The target is the two-component system response regulator QseB from Vibrionaceae, possibly a single domain of it.

Target sequence: MKVLVVEDEIVLGEQIVAGLENNGWVAELSCDGIDALYRATSEPWDAIILDLGLPKLDGLTVLKGIRDENVTCPVIILSARNELTQRVEGLNAGAMII

Starting binder, a nanobody (both chains numbered sequentially): QVQLVESGGGLVQAGGSLRLSCAASGFINKPLAMAWYRQAPGKEREWVAAIFVRYGEIKYADSVKGRFTISRDNAKNTVYLQMNSLKPEDTAVYYCYVLSGSRYWGQGTQVTVSA

This is the structural model for those sequences.
């Protein structure tokens, strides 16, 4: 399993990557919406974790760009509006937003 | 082979303005994003501004909001950066960037803002 984690807050992004790696997945961090668009559209991923609630990263624009390029892998959207429980719920809602 | 060519850089006094242009020399199929990056001496390259082409959404780095304006020419694969109220900390090499399945970088144009 190879996962792209898109999060501009480095500490949080590294925590998500570490959690994925502890479950035996390969994970890579992208902190830039343009870099994320490139990596998501230029190589295969089994899933993408995408944080929308960042002041410098427009995650919705990244998602639109990814889908416009016919990348069909699951995209899990993390909401910054909500506490920890909503991060879990955002995983489910992100797959259904597209 | 596509080449990106920046122009419009130079020396300007603080408070002044410059307009950068970036033109593609060949065909770029369905660009996703067009952007400007900059790199000051001894620093990492940083993002400045972007247009996400399909939906026309524009984003700026906090350090340039209200001073810089990114735009593009619909009839050409040309992207512009209007830089107003320039500060010495804006001194850098400015790079044009286009994403279209592949990444395309320009060779850069120097912008120097004197106090």
């Amino acid at each position: 399993m190879k996962v792209l984690v898109v999060e501009d807050e480095i500490v949080l992004g590294e925590q998500i990557v570490a959690g994925l790696e502890n479950n035996g997945w390969v994970a890579e961090l992208s902190c830039d919406g343009i870099d994320a668009l490139y990596r998501a559209t230029s190589e295969p991923w089994d899933a993408i974790i995408l944080d929308l609630g960042l002041p410098k990263l427009d995650g919705l624009t990244v998602l639109k760009g990814i889908r416009d390029e016919n990348v069909t892998c699951p995209v899990i959207i993390l909401s910054a509006r909500n506490e920890l429980t909503q991060r879990v719920e955002g995983l489910n809602a992100g797959a259904m937003i597209i | 082979q596509v080449q990106l060519v920046e122009s419009g850089g130079g020396l300007v006094q603080a408070g002044g303005s410059l307009r950068l242009s970036c033109a593609a020399s060949g065909f770029i199929n369905k660009p996703l994003a067009m952007a400007w990056y900059r790199q000051a001496p001894g620093k990492e390259r940083e993002w400045v501004a972007a247009i996400f082409v399909r939906y026309g959404e524009i984003k700026y780095a906090d350090s340039v909001k209200g001073r810089f304006t990114i735009s593009r020419d619909n009839a050409k694969n040309t992207v512009y950066l209007q830089m107003n109220s320039l500060k010495p900390e804006d001194t850098a090499v400015y790079y044009c960037y286009v994403l279209s399945g592949s990444r395309y970088w320009g060779q850069g144009t120097q912008v120097t803002v004197s106090a």

All structures and binding changes here are computed predictions, not measurements.

## Mutant 1

Where does R54K+G101A+R103L land relative to the starting binder, our reference?

Prediction: Below it. In the reference, the binder's R54 in CDR2 makes a salt bridge with target D68. In CDR3, R103 rests against target Y38 and G101 grazes target S42. The mutant cannot be placed reliably on the target, so its contacts offer no explanation.

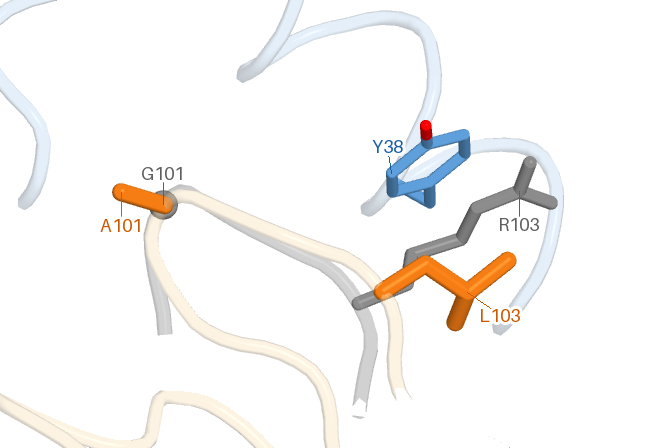
R103L and G101A near target Y38, with old side chains gray, new ones orange and target residues blue. Throughout, dashed lines are the polar contacts of just the one model drawn; the text counts only contacts that most of the models share.

## Mutant 2

Does binding rise after F52Y+G101R?

Prediction: Yes, sharply. The binder's F52 lies against target I34, L37 and T61. Tyrosine keeps L37 and T61, trades I34 for G65 and hydrogen-bonds to target D68. Binder R101 only brushes target Y38.

Elsewhere, binder W47 and K59 meet target K56, and K59 bonds to the backbone of target L54, while binder Y37 loses its hydrogen bond to target D32. The added hydroxyl plausibly helps anchor the ring, though neither mutation is tested alone. This mutant becomes the reference.

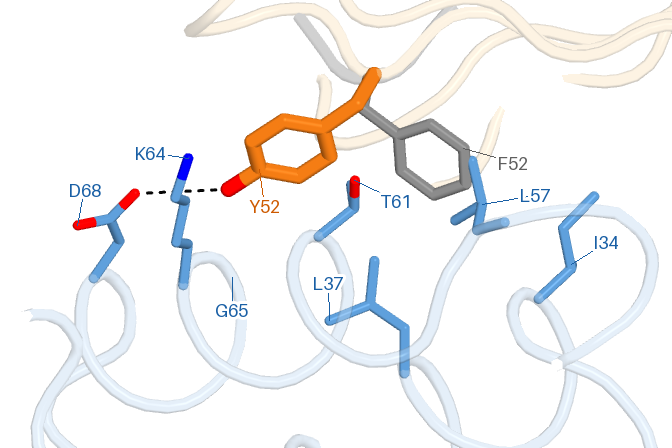
F52Y among target I34, L37, T61, G65 and D68.

## Mutant 3

What happens to binding when the binder carries E57D+L99M?

Prediction: It probably improves. In CDR2, the shorter D57 preserves the hydrogen bond to target T61 and the salt bridge with target K64. In CDR3, M99 keeps leucine's contacts with target L37 and Y38 and also reaches I34. Flexible methionine may fit this hydrophobic patch more fully. Both mutations pass into the new reference.

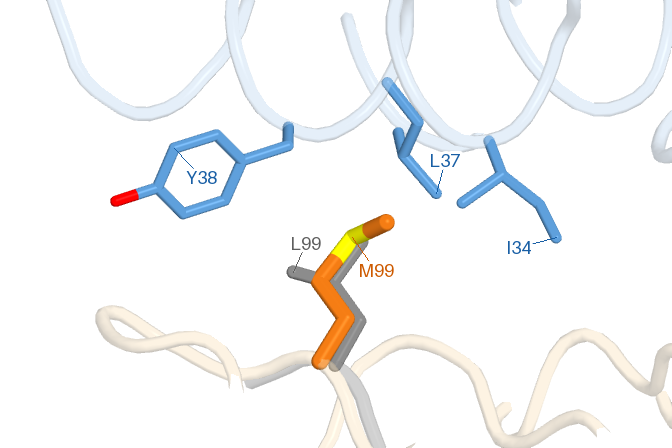
L99M beside target I34, L37 and Y38.

## Mutant 4

Is binding lower or higher after Y52M+Y97L?

Prediction: Much lower. Binder M52 retains only target T61, losing L37, G65 and the hydrogen bond to D68. In CDR3, L97 scarcely reaches target I34, which the tyrosine lay against.

The binder's M99 also loses target I34, and its K59 loses target L57. New contacts from binder L32 to target L37 and T41, and from binder R101 to the T41 backbone, apparently cannot make up for the missing rings. The reference stays.

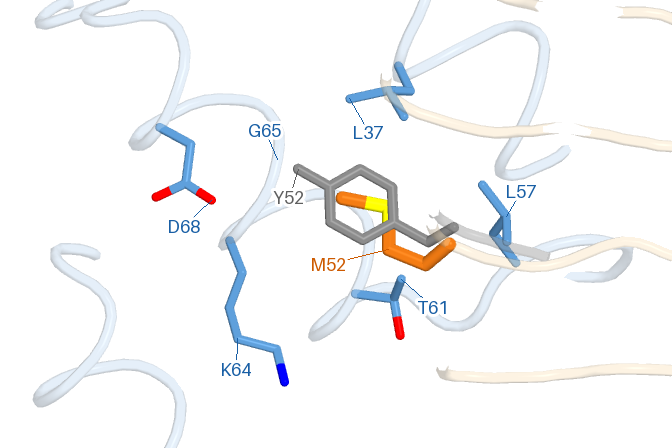
Y52M with target L37, T61, G65 and D68.

## Mutant 5

Is K30T+L32F+S102L likely to harm binding?

Prediction: Yes, severely. In the reference's CDR1, K30 forms a salt bridge with target E69, and L32 leans on the same glutamate. Binder S102 only skims target Y38. Threonine removes the charge and phenylalanine adds bulk, either of which could matter, but the mutant's modelled position is too uncertain to tell. We keep the reference.

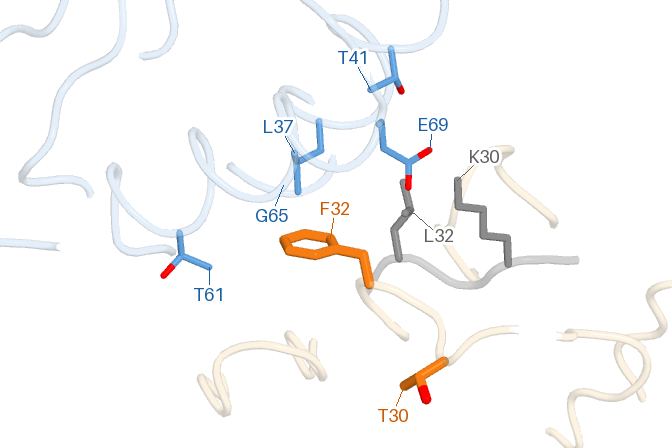
L32F and K30T near target L37, T41 and E69.

## Mutant 6

Where does K59R+S102I land relative to the reference?

Prediction: Far below it. The binder's K59, in CDR2, lies along the target loop at K56, L57 and D58, bonding to the L54 backbone and pairing with D58. Arginine keeps the backbone bond and K56, but loses L57 and D58, salt bridge included. Binder I102, like serine, hardly meets target Y38. The loop seems to need lysine's shape as well as its charge, and neither mutation is kept.

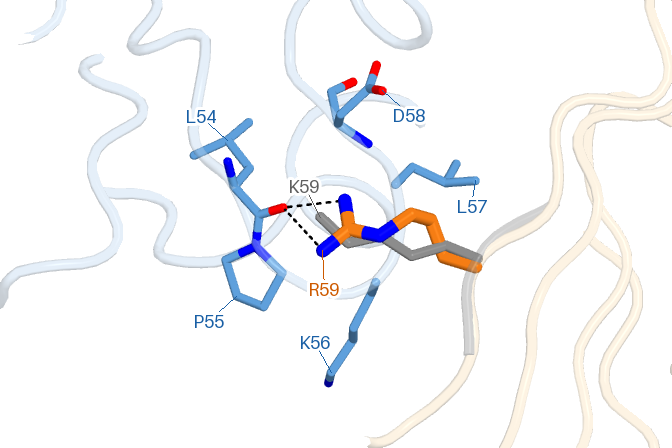
K59R along target L54, K56, L57 and D58.

## Mutant 7

Does binding rise after K30N+L32N+Y55N?

Prediction: No, it falls steeply. The binder's K30 and L32 normally engage target E69, while its Y55, in CDR2, covers target K64 and D68 and hydrogen-bonds to D68. Asparagine supplies neither the charge nor the broad nonpolar surfaces, a possible reason for the fall. No dependable complex emerges, and the reference holds.

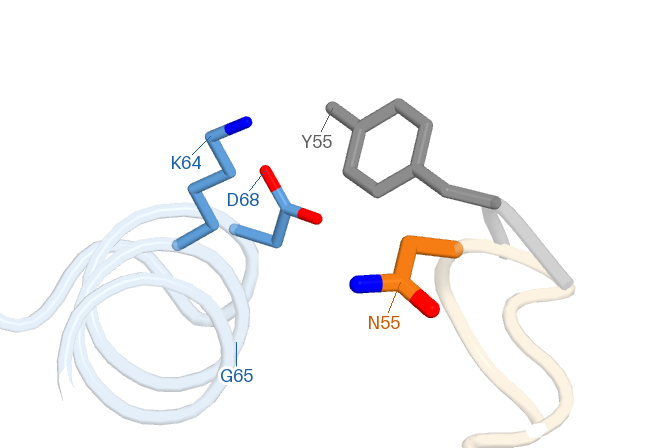
Y55N near target K64, G65 and D68.

## Mutant 8

What happens to binding when the binder carries L32Q+Y55N?

Prediction: It probably deteriorates badly. Binder K30 is intact this time, yet the arrangement is again unresolved. Replacing the leucine beside target E69 and the tyrosine over target K64 and D68 is enough, suggesting that even charged residues offer useful surface for packing. The two effects cannot be separated, and both mutations are dropped.

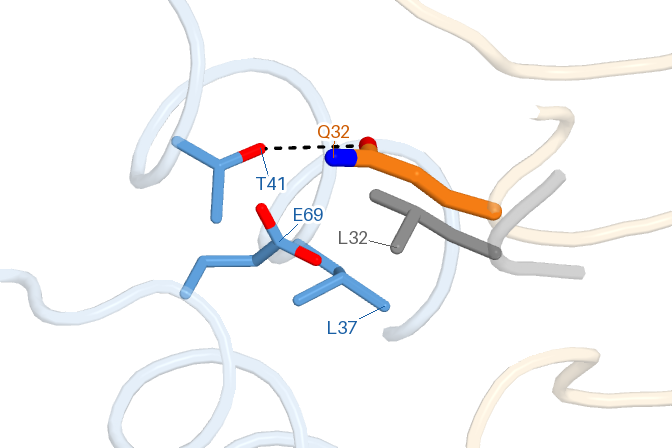
L32Q near target L37, T41 and E69.

## Mutant 9

Is binding lower or higher after K59D+M99W+R103M?

Prediction: Far lower. Aspartate replaces the binder lysine that pairs with target D58, inviting repulsion. Tryptophan may be too large for methionine's place against target I34, L37 and Y38, and binder R103, another partner of Y38, changes too. These remain inferences, since the mutant has no trustworthy placement. The reference is unchanged.

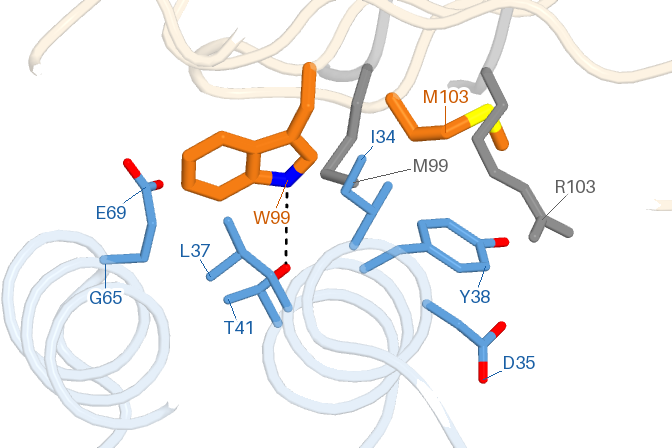
M99W and R103M near target I34, L37 and Y38.

## Mutant 10

Is K30F+K59D likely to harm binding?

Prediction: Yes, greatly. Each mutation removes a binder lysine from a salt bridge, K30 with target E69 and K59 with target D58. The model cannot settle on a complex, but losing positive charge opposite these acids is a reasonable explanation. We stay with the reference.

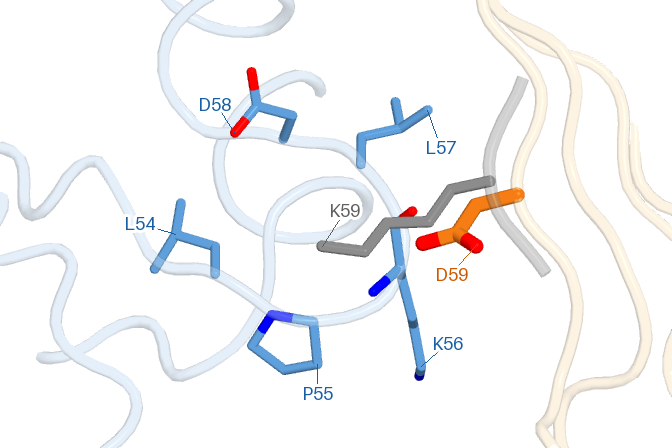
K59D beside target L54, K56, L57 and D58.

## Mutant 11

Where does Y52F+R54L+R103S land relative to the reference?

Prediction: Far below it. The binder gives up the Y52 hydroxyl and the R54 charge, both directed at target D68, and shortens the side chain resting on target Y38. Its new contacts are uncertain. The starting binder forms a modelled complex with F52, so that reversion alone may not explain the result. Nothing is carried forward.

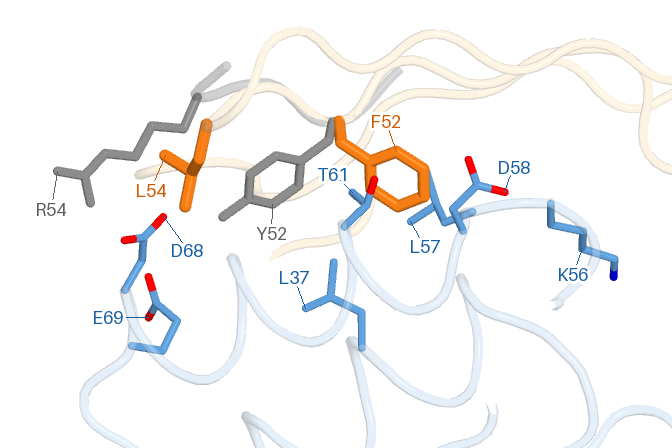
Y52F and R54L, laid onto the earlier design's pose, near target L37, T61 and D68.

## Mutant 12

Does binding rise after R54H+K59W?

Prediction: No, it drops heavily. Histidine is shorter than the binder's R54 and mostly uncharged, a poor partner for target D68. Tryptophan cannot reproduce binder K59's salt bridge with target D58. That chemistry may account for the drop, though there is no credible bound structure to inspect. The reference remains.

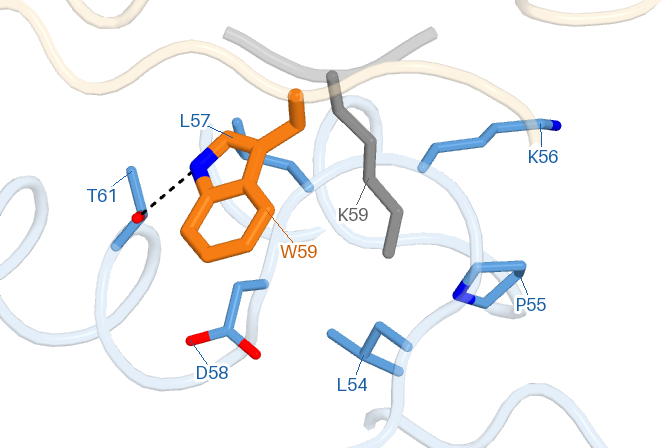
K59W beside target L54, K56, L57 and D58.

## Mutant 13

What happens to binding when the binder carries Y52V+S100V+R103G?

Prediction: It probably gets much worse. Valine lacks the reach of binder Y52, which spans target L37, T61, G65 and D68. Glycine removes the R103 side chain from target Y38, which binder S100 only grazes. Lost contact surface is a plausible cause, but the mutant cannot be positioned with confidence. It is set aside.

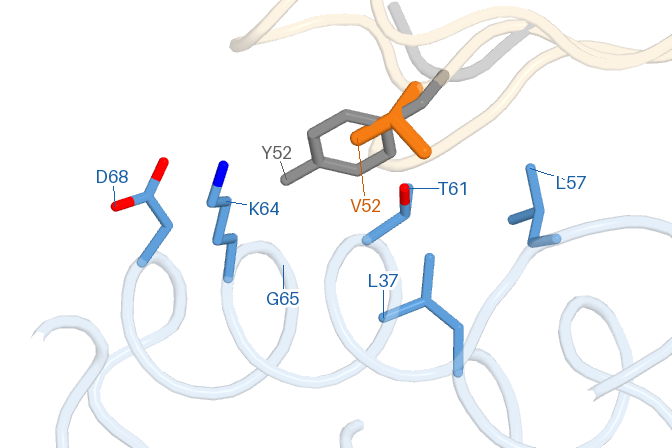
Y52V among target L37, T61, G65 and D68.

## Mutant 14

Is binding lower or higher after A50F+R101Q?

Prediction: Much lower. In CDR2, A50 sits at the fringe of target I34, K56 and L57, and phenylalanine presses against I34 and L57. Binder Q101, like arginine, only brushes target Y38.

Binder L32, W47 and R54 gain target L37, I34 and E69 respectively, but binder Y52 loses target L37, T61 and G65. The new ring may push the tyrosine out of place, so added contacts can come at a cost. The reference stands.

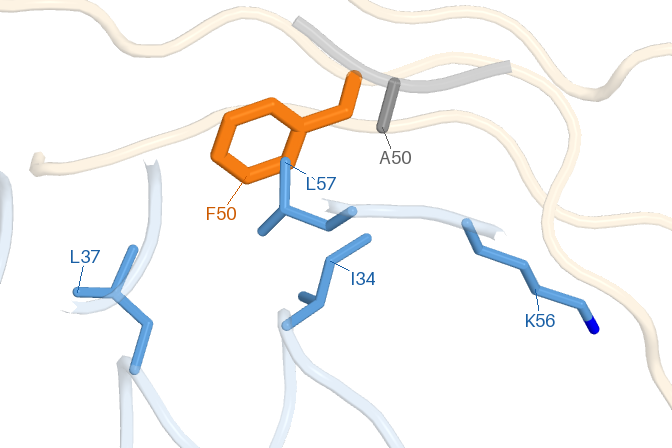
A50F among target I34, L37, K56 and L57.

## Mutant 15

Is K30R+P31I+A33V likely to harm binding?

Prediction: No, it is likely beneficial. All three lie in the binder's CDR1. R30 preserves the salt bridge with target E69, and position 31 makes no lasting contact before or after. A33 only skims target L37 and L57, whereas V33 settles against target I34. That modest hydrophobic addition may explain the gain, although removing proline could also change the loop. This mutant becomes the reference.

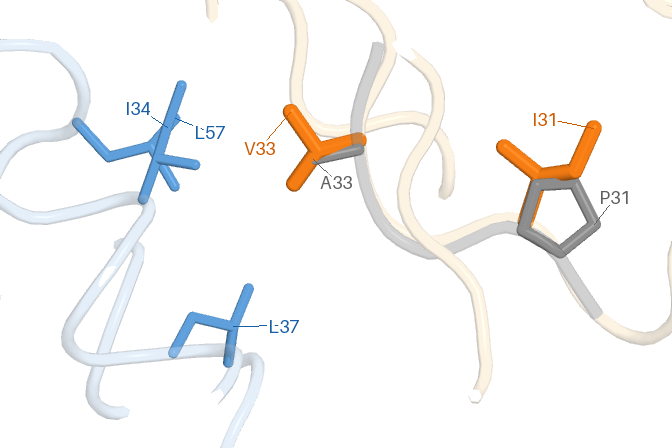
A33V and P31I near target I34, L37 and L57.

## Mutant 16

Where does R54K+S102R land relative to the reference?

Prediction: About on par. Binder K54 keeps arginine's contact and salt bridge with target D68, while binder R102 stays at the margin of target Y38. Either positive side chain seems to serve at 54, hinting that mutant 1 suffers from its CDR3 mutations. With no clear gain, the reference is retained.

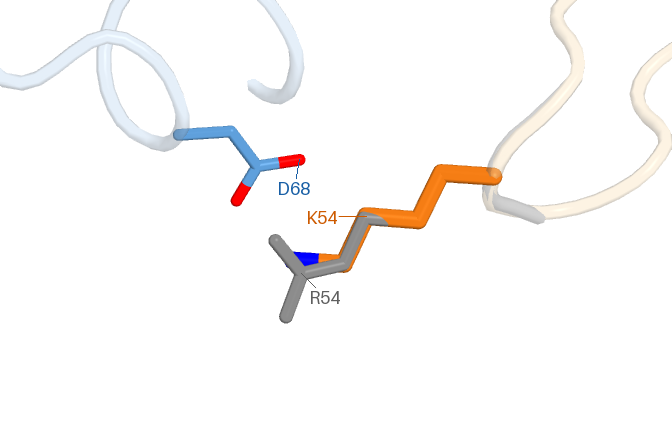
R54K beside target D68.

## What the target wants

The best design is mutant 15, which carries K30R+P31I+A33V+F52Y+E57D+L99M+G101R. It is predicted to bind far better than the starting binder, with a confidently modelled interface.

Final sequence: QVQLVESGGGLVQAGGSLRLSCAASGFINRILVMAWYRQAPGKEREWVAAIYVRYGDIKYADSVKGRFTISRDNAKNTVYLQMNSLKPEDTAVYYCYVMSRSRYWGQGTQVTVSA

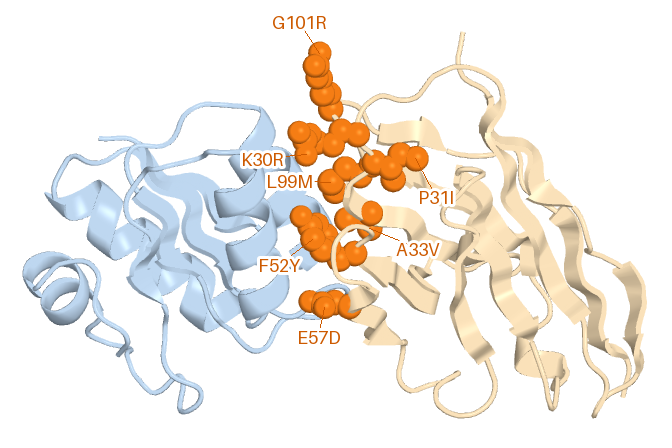
The final complex, with the target pale blue, the binder pale orange and side chains that differ from the start as orange spheres.

The predictions favor a binder that matches the target's charges: arginine or lysine at 30 for target E69 and at 54 for target D68, lysine specifically at 59 for the target loop around D58, and an acid at 57 for target T61 and K64. They favor tyrosines at 52 and 55, which combine ring packing with hydrogen bonds to target D68.

The target's hydrophobic patch of I34, L37 and Y38 appears well served by binder V33, Y97 and M99, with R103 against Y38. Binder L32 and framework W47 add contact with target E69 and K56.

The predictions argue against removing those positive charges, swapping the tyrosines for smaller residues, or introducing bulky rings at binder positions 32, 50, 59 or 99. Because every mutant combines mutations, these preferences are inferred rather than isolated.